Designing a nanobody against a bacterial PqqD family protein

A protein surface that mixes charge with grease is awkward to bind. Covering its nonpolar side chains is favorable, but covering its charged groups strips away water that something must replace. This site on a bacterial PqqD family protein poses that problem, with acidic and hydrophobic residues scattered across helices, strands and loops.

Target sequence: MTYLQQRQDCVTRQIGDETIIVPVRSHVADLEAIYTLNELGSLIWKLLDGHTNTHQIAATLCESYDVMYSEALQDVHAFLNALEAAGLIVHPTAQGA

Starting nanobody sequence: QVQLQESGGGLVQAGGSLRLSCAASERLFRTSAMGWFRQAPGREREFLAQISPSGKKTYYAESVKDRTTISRDNAKNTVYLEMNNLNADDTGIYFCAADKRMLRIIGEPYLYWGQGTQVTVSS

Folding the sequences together gives this model.
Amino acid sequence: MTYLQQRQDCVTRQIGDETIIVPVRSHVADLEAIYTLNELGSLIWKLLDGHTNTHQIAATLCESYDVMYSEALQDVHAFLNALEAAGLIVHPTAQGA
Amino acid sequence: QVQLQESGGGLVQAGGSLRLSCAASERLFRTSAMGWFRQAPGREREFLAQISPSGKKTYYAESVKDRTTISRDNAKNTVYLEMNNLNADDTGIYFCAADKRMLRIIGEPYLYWGQGTQVTVSS
């Protein structure tokens, strides 16, 4: 089971159905992007609490949107990979219990 | 391979109305934000409207919001643009765009684009 959690030092603001994420950086020379999450990304982002796995997230998308479960699961994986590549999520550790 | 195909362009009289359609592949459409843009000769591409994947939220460029409507029909995998009270400044190539990415960098262009459809407004 894979559980993922938002990185705690991001500043976020929801505008309509979308979310703006500003990673908090101490270095002025870091030219990090400001990110936006679309409607589906915003929904998933709120579920990334360290206690919700990818299958539960995909099931939630199927309840809210007219998509097949297998397509939803593929989209969830792609999105989580993108978040991880951007450094916006963490894996909760077994030590963090 | 993703495809977007605009239709409904052509010659329109000033003061008239425009209704464009954009058909998208099923895999692209259901979870994508859909948008419309236009480009007049010699000018940069201009955002007109965007609709969220669910269809619940719409966003419009300030310059056109009073006379423009974006809508989608998820059963037909089609997004529409309707614009009223056309004038010569509305002449240009109109593009449908889609983005399935749930995470984007602000300012990043849409990922998929149609070939565009010409709209010409006669005076």

The binder is a nanobody with three binding loops, CDR1, CDR2 and CDR3, numbered sequentially rather than by an antibody scheme. Every change is made in the binder, and each design is compared with the reference, the best design so far. All structures and all gains or losses in binding are computed, and no experiment has checked them.

What does Arg27Glu in CDR1 do? Prediction: the modelled interface deteriorates, and the starting design remains the reference. Arg27 only grazes target Glu71, and Glu27 finds no steady partner. Reversing the charge beside an acidic helix is probably unfavorable even without close contact.

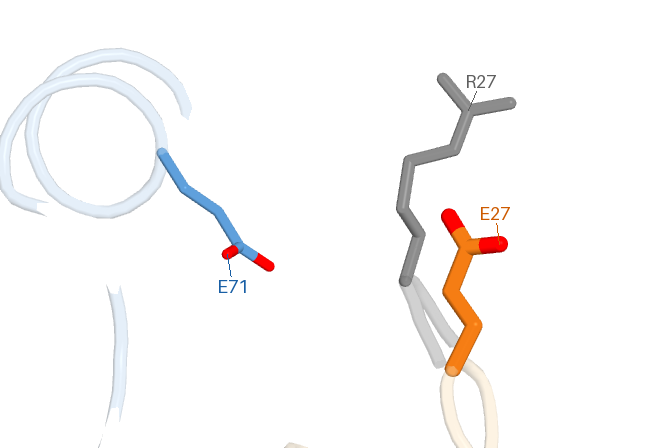
Arg27Glu near target Glu71, with the old side chain gray, the new one orange and the target blue. Each close-up shows one of several predicted models, with close polar atoms joined by dashes; the description keeps to bonds found in a majority of the models.

What about Arg27His, together with Pro53Ile in CDR2? Prediction: the modelled interface improves, making this the reference. His27 rests against target Val67 and Glu71 and hydrogen bonds to Glu71 and Asp75. Ile53 keeps proline's contacts with target Glu39 and Leu40, reaches Tyr65, and adds a backbone hydrogen bond to Glu39, which proline has no amide hydrogen to donate. Either change could supply the gain.

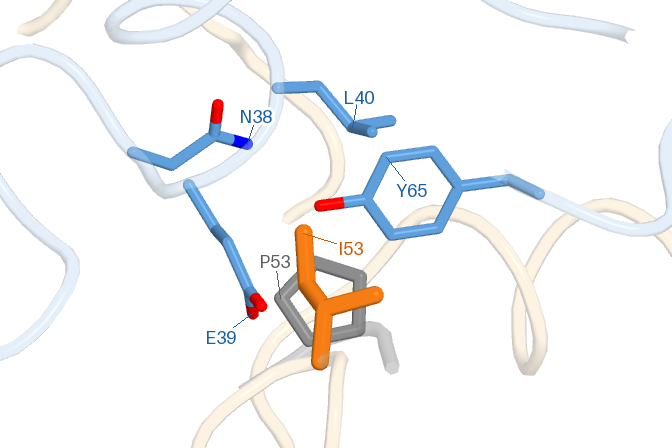
Pro53Ile with target Asn38, Glu39, Leu40 and Tyr65.

How do Ser54Pro in CDR2 and Ile106Ala in CDR3 fare? Prediction: the pair is expected to hurt and is dropped. Proline lies against target Glu39 and Tyr65 but gives up serine's backbone and side-chain hydrogen bonds to Glu39. Ala106 preserves the backbone bond to target Ile34 but no longer reaches Thr36.

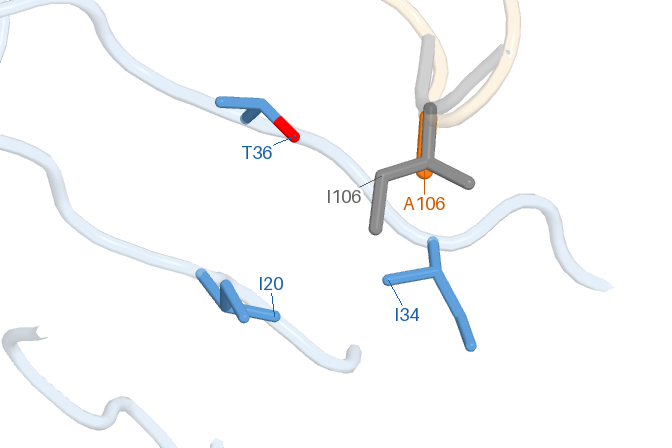
Ile106Ala with target Ile20, Ile34 and Thr36.

What follows from two aromatics, Arg30Trp in CDR1 and Ile53Phe? Prediction: the design is inferior by the score. Arg30 has a salt bridge to target Asp66 and a hydrogen bond to its backbone. Tryptophan trades these for contacts with target Tyr65, Val67, Glu71 and Asp75, while binder His27 loses its hydrogen bonds. Phe53 touches the same residues as isoleucine, without the backbone bond to target Glu39.

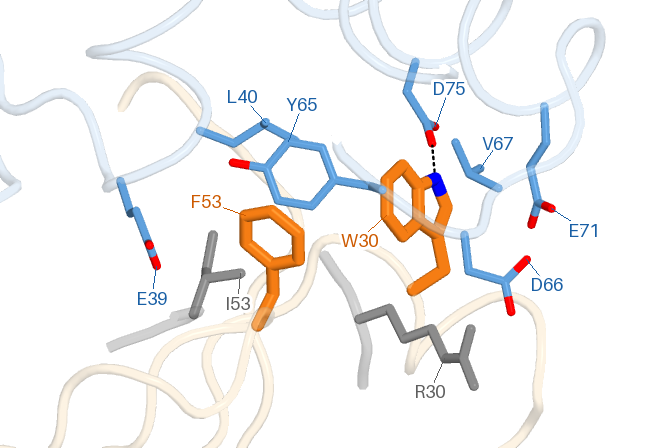
Arg30Trp and Ile53Phe with target residues including Glu39, Tyr65, Asp66 and Asp75.

What if glutamine enters both CDR2 and CDR3, through Ile53Gln and Leu103Gln? Prediction: the modelled interaction gets much weaker. Gln53 leaves target Leu40 and Tyr65 for Asn38. Gln103 stays in leucine's pocket, lined by target Tyr35, Leu37, Phe79, Ala82 and Leu83. Burying a polar amide there probably carries a cost, even though the neighbors are unchanged.

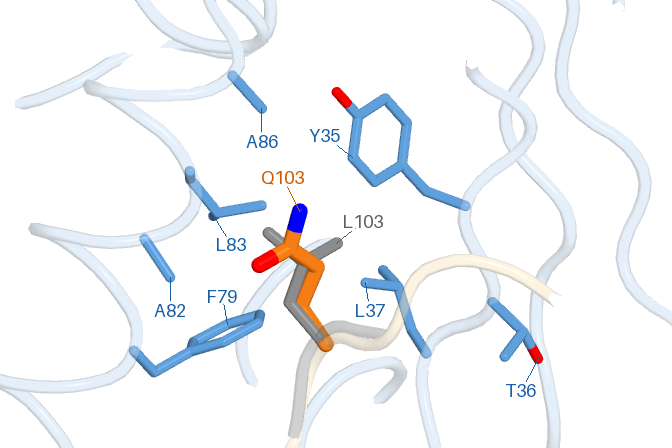
Leu103Gln among target Tyr35, Leu37, Phe79, Ala82 and Leu83.

How does CDR3 respond to Lys100Val and Leu103Arg? Prediction: this design is far less likely to bind, by the model. In the reference, Lys100 brushes target Asn38 and Asp75, and Leu103 fills the hydrophobic pocket. The variant cannot be placed reliably, so its contacts are unknown, though a charge at the pocket position is a plausible cause.

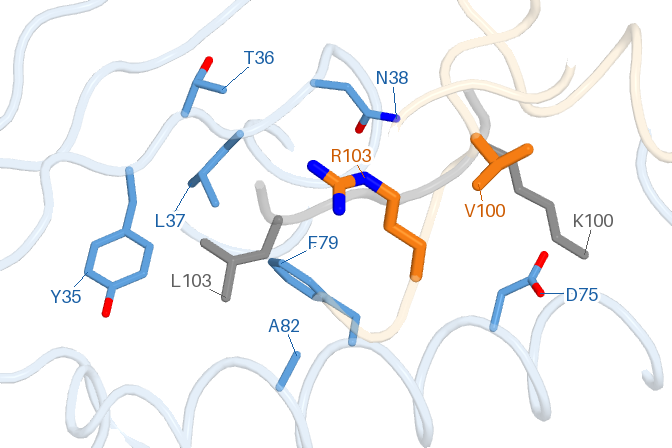
Leu103Arg and Lys100Val laid onto the reference pose, near target Tyr35, Asn38, Asp75 and Phe79.

Does exchanging basic residues, Lys57Arg in CDR2 and Arg104Lys in CDR3, matter? Prediction: the design is superior by the score and becomes the reference. Arg57 settles against target Gly16, where lysine only skims Gly16 and Asp17. Lys104 keeps the backbone hydrogen bond to target Thr36 but loses arginine's packing there. These small shifts do not clearly explain the gain.

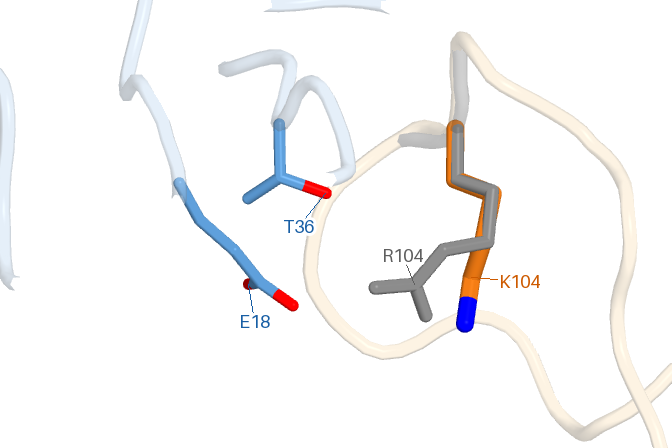
Arg104Lys with target Glu18 and Thr36.

What comes of Arg30Tyr with Ser54Glu? Prediction: the modelled interaction gets weaker. Tyr30 loses the salt bridge and hydrogen bond to target Asp66. Glu54 keeps its backbone bond to target Glu39 and touches Tyr65, but replaces a hydrogen-bonding hydroxyl with a negative charge beside that glutamate. Both changes seem poorly suited to acidic neighbors.

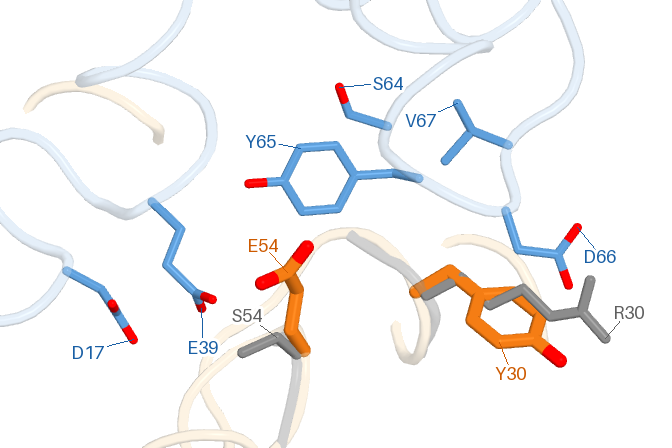
Ser54Glu and Arg30Tyr with target residues including Glu39, Tyr65 and Asp66.

And Arg30Ala with Leu103Phe? Prediction: these changes are expected to hurt. Phenylalanine retains leucine's pocket contacts and extends to target Ala86 and Leu88, while alanine gives up arginine's bonds to target Asp66. That loss may outweigh the added packing, or the ring may fit less comfortably. The pair cannot tell us which.

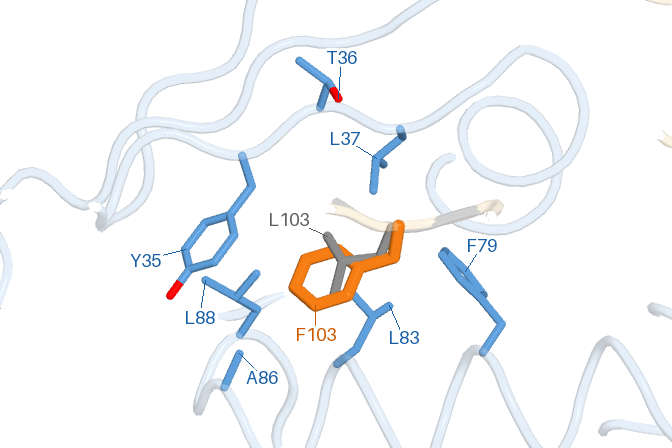
Leu103Phe among target Tyr35, Leu37, Phe79, Leu83, Ala86 and Leu88.

What is the effect of Ser54Asn with Asp99Glu in CDR3? Prediction: the modelled interface is about as good as before, and the reference stands. Asn54 maintains hydrogen bonding to target Glu39 and adds a bond to Asp17. Position 99 goes from no steady contact to a glancing one with target Asn38. Possibly offsetting this, binder His27 loses its bond to target Glu71, and binder Glu26 approaches the like-charged target Asp66.

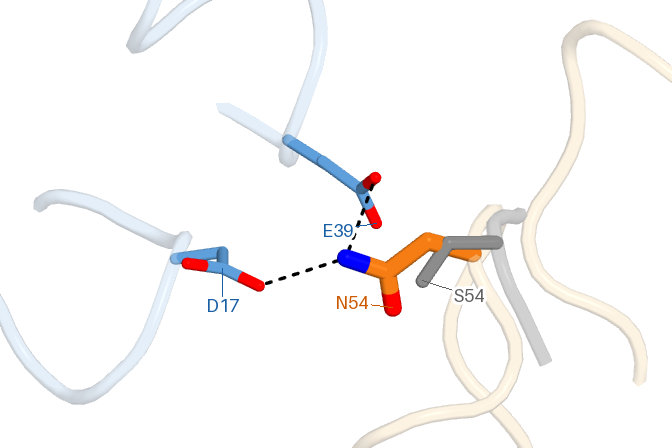
Ser54Asn with target Asp17 and Glu39.

What does Ala33Asp in CDR1 do alone? Prediction: the modelled interaction gets stronger, and the change joins the reference. Alanine has no steady target contact, and aspartate sits near target Glu18, where repulsion would be expected. The contacts do not explain this result.

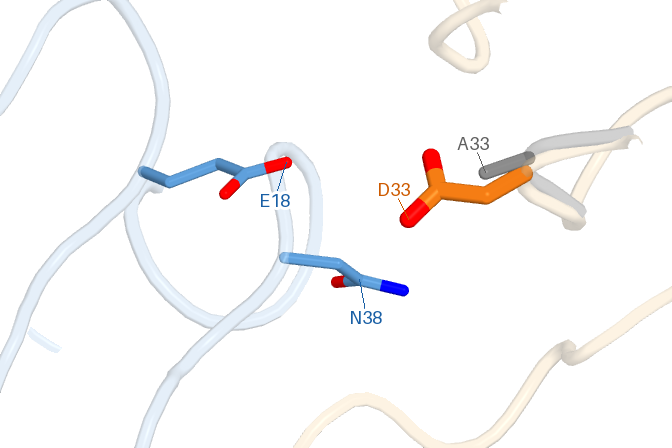
Ala33Asp with target Glu18 and Asn38.

How do Ile53Ser and Tyr59Asn in CDR2 compare? Prediction: the modelled interface deteriorates. Serine hydrogen bonds to target Glu39 but surrenders isoleucine's packing against Glu39, Leu40 and Tyr65. Asn59 loses tyrosine's faint contact with target Glu18. Hydrogen bonds appear at binder Gln50 and Ser52, but His27 slips away from target Val67 and Glu71. The new polar contacts apparently do not cover the losses.

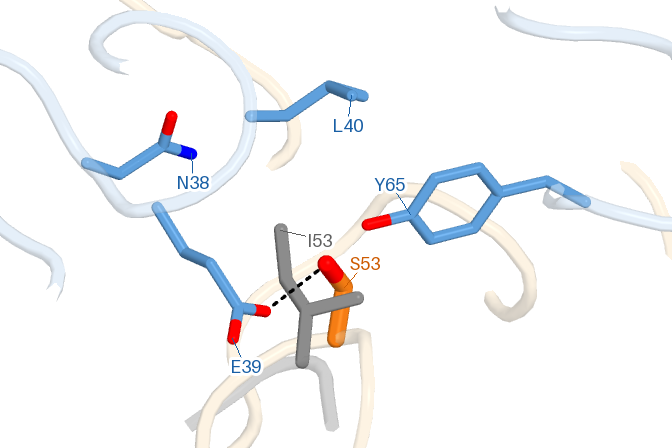
Ile53Ser with target Asn38, Glu39, Leu40 and Tyr65.

What happens with Thr31Trp in CDR1 and Lys100His? Prediction: the nanobody is less likely to bind, by the model. Tryptophan keeps threonine's contact with target Leu40, spreads onto Tyr65 and Val67, and hydrogen bonds to Asp75. However, His100 lacks the salt bridge that Lys100 makes to target Asp75 in the current reference. Binder His27 also loses contacts, perhaps because the large ring competes for the same surface.

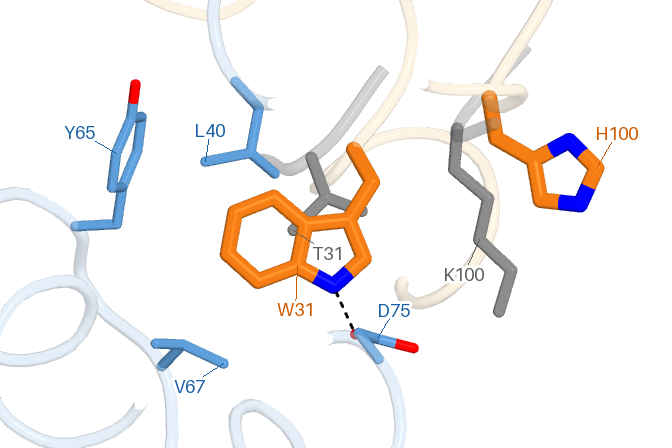
Thr31Trp and Lys100His with target Leu40, Tyr65, Val67 and Asp75.

What about Ile53Asp by itself? Prediction: the modelled interface deteriorates sharply. Packing against target Glu39, Leu40 and Tyr65 gives way to a carboxylate close to Glu39, and binder His27 loses its hydrogen bonds. Here the effect belongs to one change, and it probably combines lost hydrophobic contact with charge repulsion.

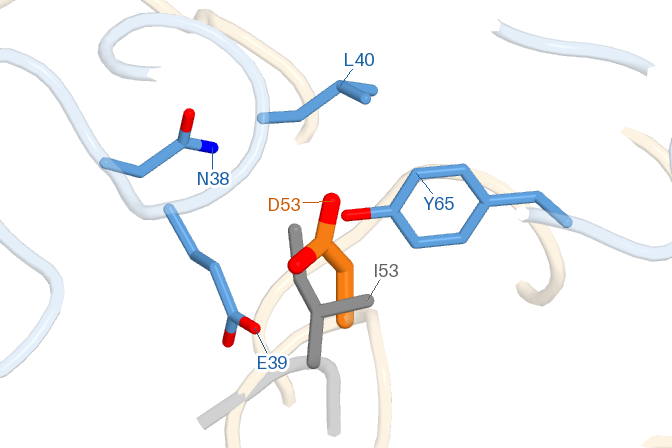
Ile53Asp with target Asn38, Glu39, Leu40 and Tyr65.

Where do Lys56Tyr in CDR2 and Asp99Gly lead? Prediction: the design is far inferior by the score. Lys56 has only fleeting contact with target Asp17, as does Asp99 with target Asn38, yet the variant has no dependable bound arrangement. Such light contacts do not explain the loss. Glycine might loosen CDR3, but that is conjecture.

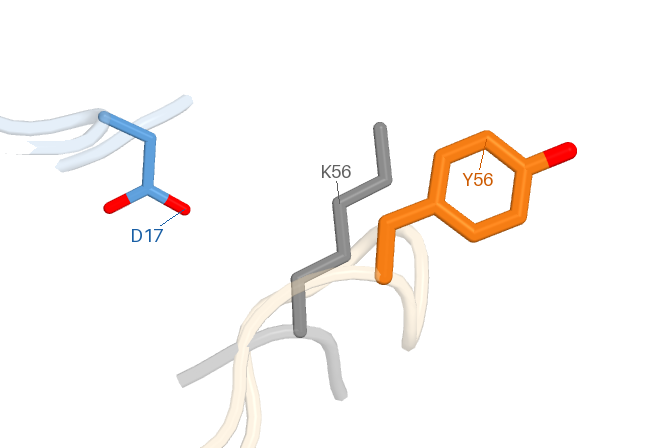
Lys56Tyr near target Asp17.

How does Arg30His fare with Leu103Tyr? Prediction: the modelled interaction weakens. Histidine touches target Asp66 without arginine's salt bridge or hydrogen bond. Tyrosine occupies the pocket but loses contact with target Leu88, and it brings a hydroxyl to largely nonpolar surroundings. The bridge from binder Lys100 to target Asp75 also disappears.

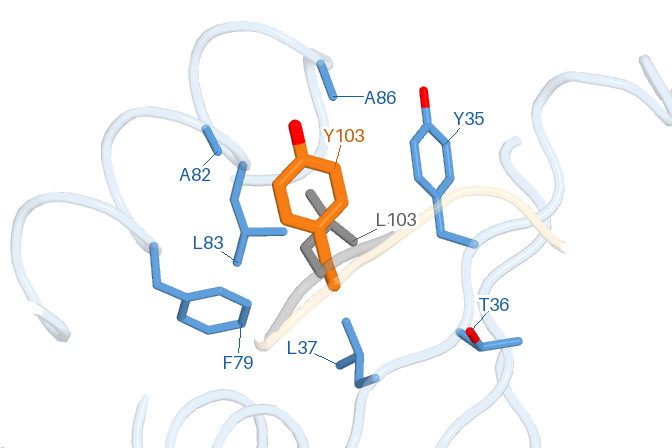
Leu103Tyr among target Tyr35, Leu37, Phe79, Ala82 and Leu83.

Does Ile105Leu in CDR3 make a difference? Prediction: it is expected neither to help nor to hurt, so isoleucine stays. Both isomers lie against target Tyr35. Leucine also reaches target Ala33, while binder Lys100 loses its salt bridge, which may be an even trade.

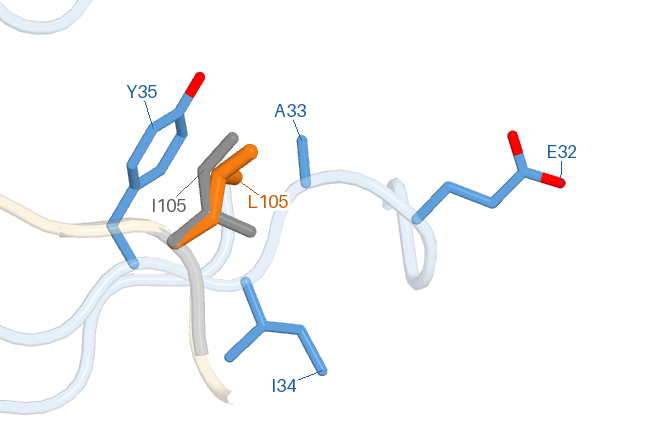
Ile105Leu with target Glu32, Ala33, Ile34 and Tyr35.

What do the neighboring changes Arg30Thr and Thr31Asp do in CDR1? Prediction: the modelled interaction gets much weaker, and the reference stands. Thr30 gives up arginine's salt bridge and hydrogen bond to target Asp66 and only grazes Glu71. Asp31 loses threonine's contact with target Leu40 and places a negative charge near Glu71 and Asp75. Binder His27 also comes away from target Val67 and Glu71. Removing a positive charge while adding a negative one probably turns attraction to this acidic patch into repulsion.

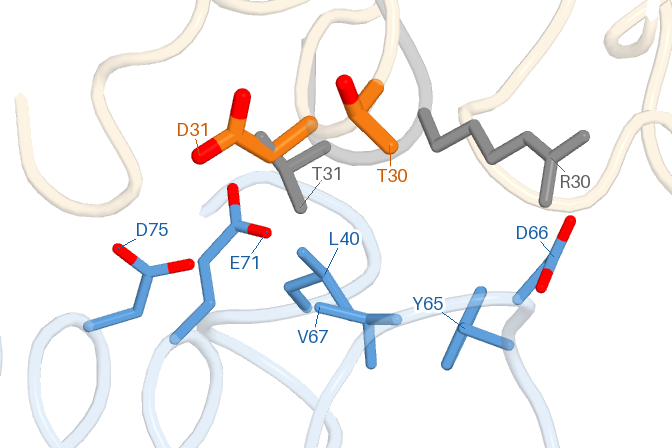
Thr31Asp and Arg30Thr with target residues including Leu40, Asp66, Glu71 and Asp75.

What if His27Arg and Lys104Arg restore two starting residues? Prediction: the design is roughly level with the reference by the score and is not adopted. Arg27 replaces histidine's packing and hydrogen bonds with a salt bridge to target Glu71, and Arg104 keeps the backbone bond to target Thr36. Binder Ser52 and Tyr59 gain hydrogen bonds as Lys100 loses its bridge. This hints that the earlier gains owe more to Ile53 and Arg57, although the two reversions could also cancel.

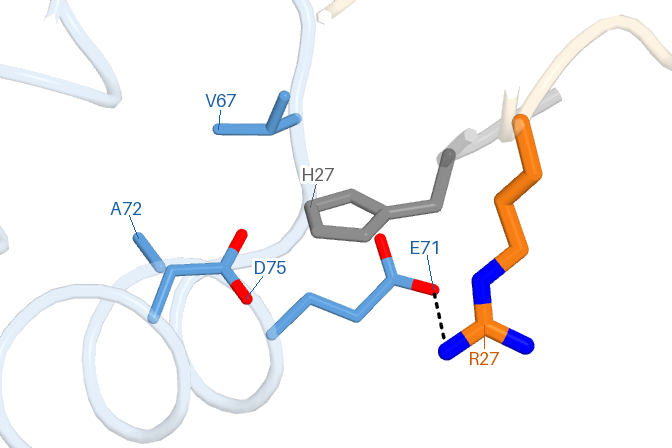
His27Arg with target Val67, Glu71, Ala72 and Asp75.

The best design overall carries Arg27His, Ala33Asp, Pro53Ile, Lys57Arg and Arg104Lys. It is far superior to the start by the score, and its interface is predicted with confidence.

Final sequence: QVQLQESGGGLVQAGGSLRLSCAASEHLFRTSDMGWFRQAPGREREFLAQISISGKRTYYAESVKDRTTISRDNAKNTVYLEMNNLNADDTGIYFCAADKRMLKIIGEPYLYWGQGTQVTVSS

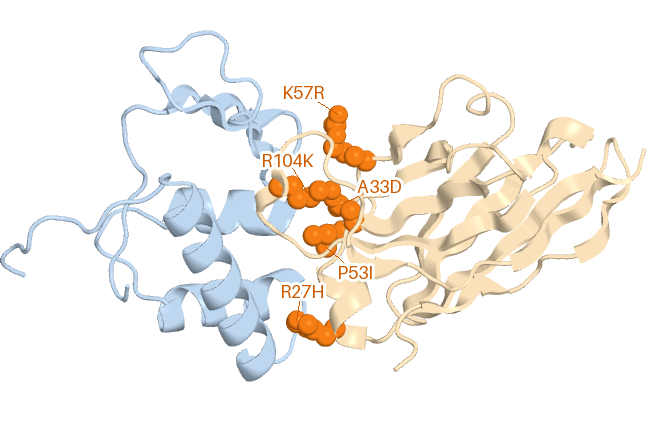
The final complex, with the target pale blue, the binder pale orange and the side chains that differ from the start as orange spheres.

The predictions favor a binder whose CDR3 combines backbone pairing with hydrophobic packing. Binder Met102, Lys104 and Ile106 bond to the backbone of target Asn38, Thr36 and Ile34, respectively, and either lysine or arginine serves at 104. Met102, never varied, lies against target Leu40, Ile44 and Phe79. Leucine is the preferred pocket residue at 103, though its alternatives all come paired with other changes, and either isoleucine or leucine at 105 covers target Tyr35.

Around that core, the predictions favor nonpolar isoleucine at binder position 53 and a small hydrogen bond donor, serine or asparagine, at 54. They also favor partners for the target's acids: histidine or arginine at 27 for Glu71, arginine at 30 for Asp66, and lysine at 100 for Asp75. They argue against polar residues at 103, tryptophan crowding CDR1, and changing Lys56 and Asp99 together. Designs with a new acid at 27, 31, 53 or 54 all fare worse in the model, while Asp33 is a favorable exception that the contacts leave unexplained.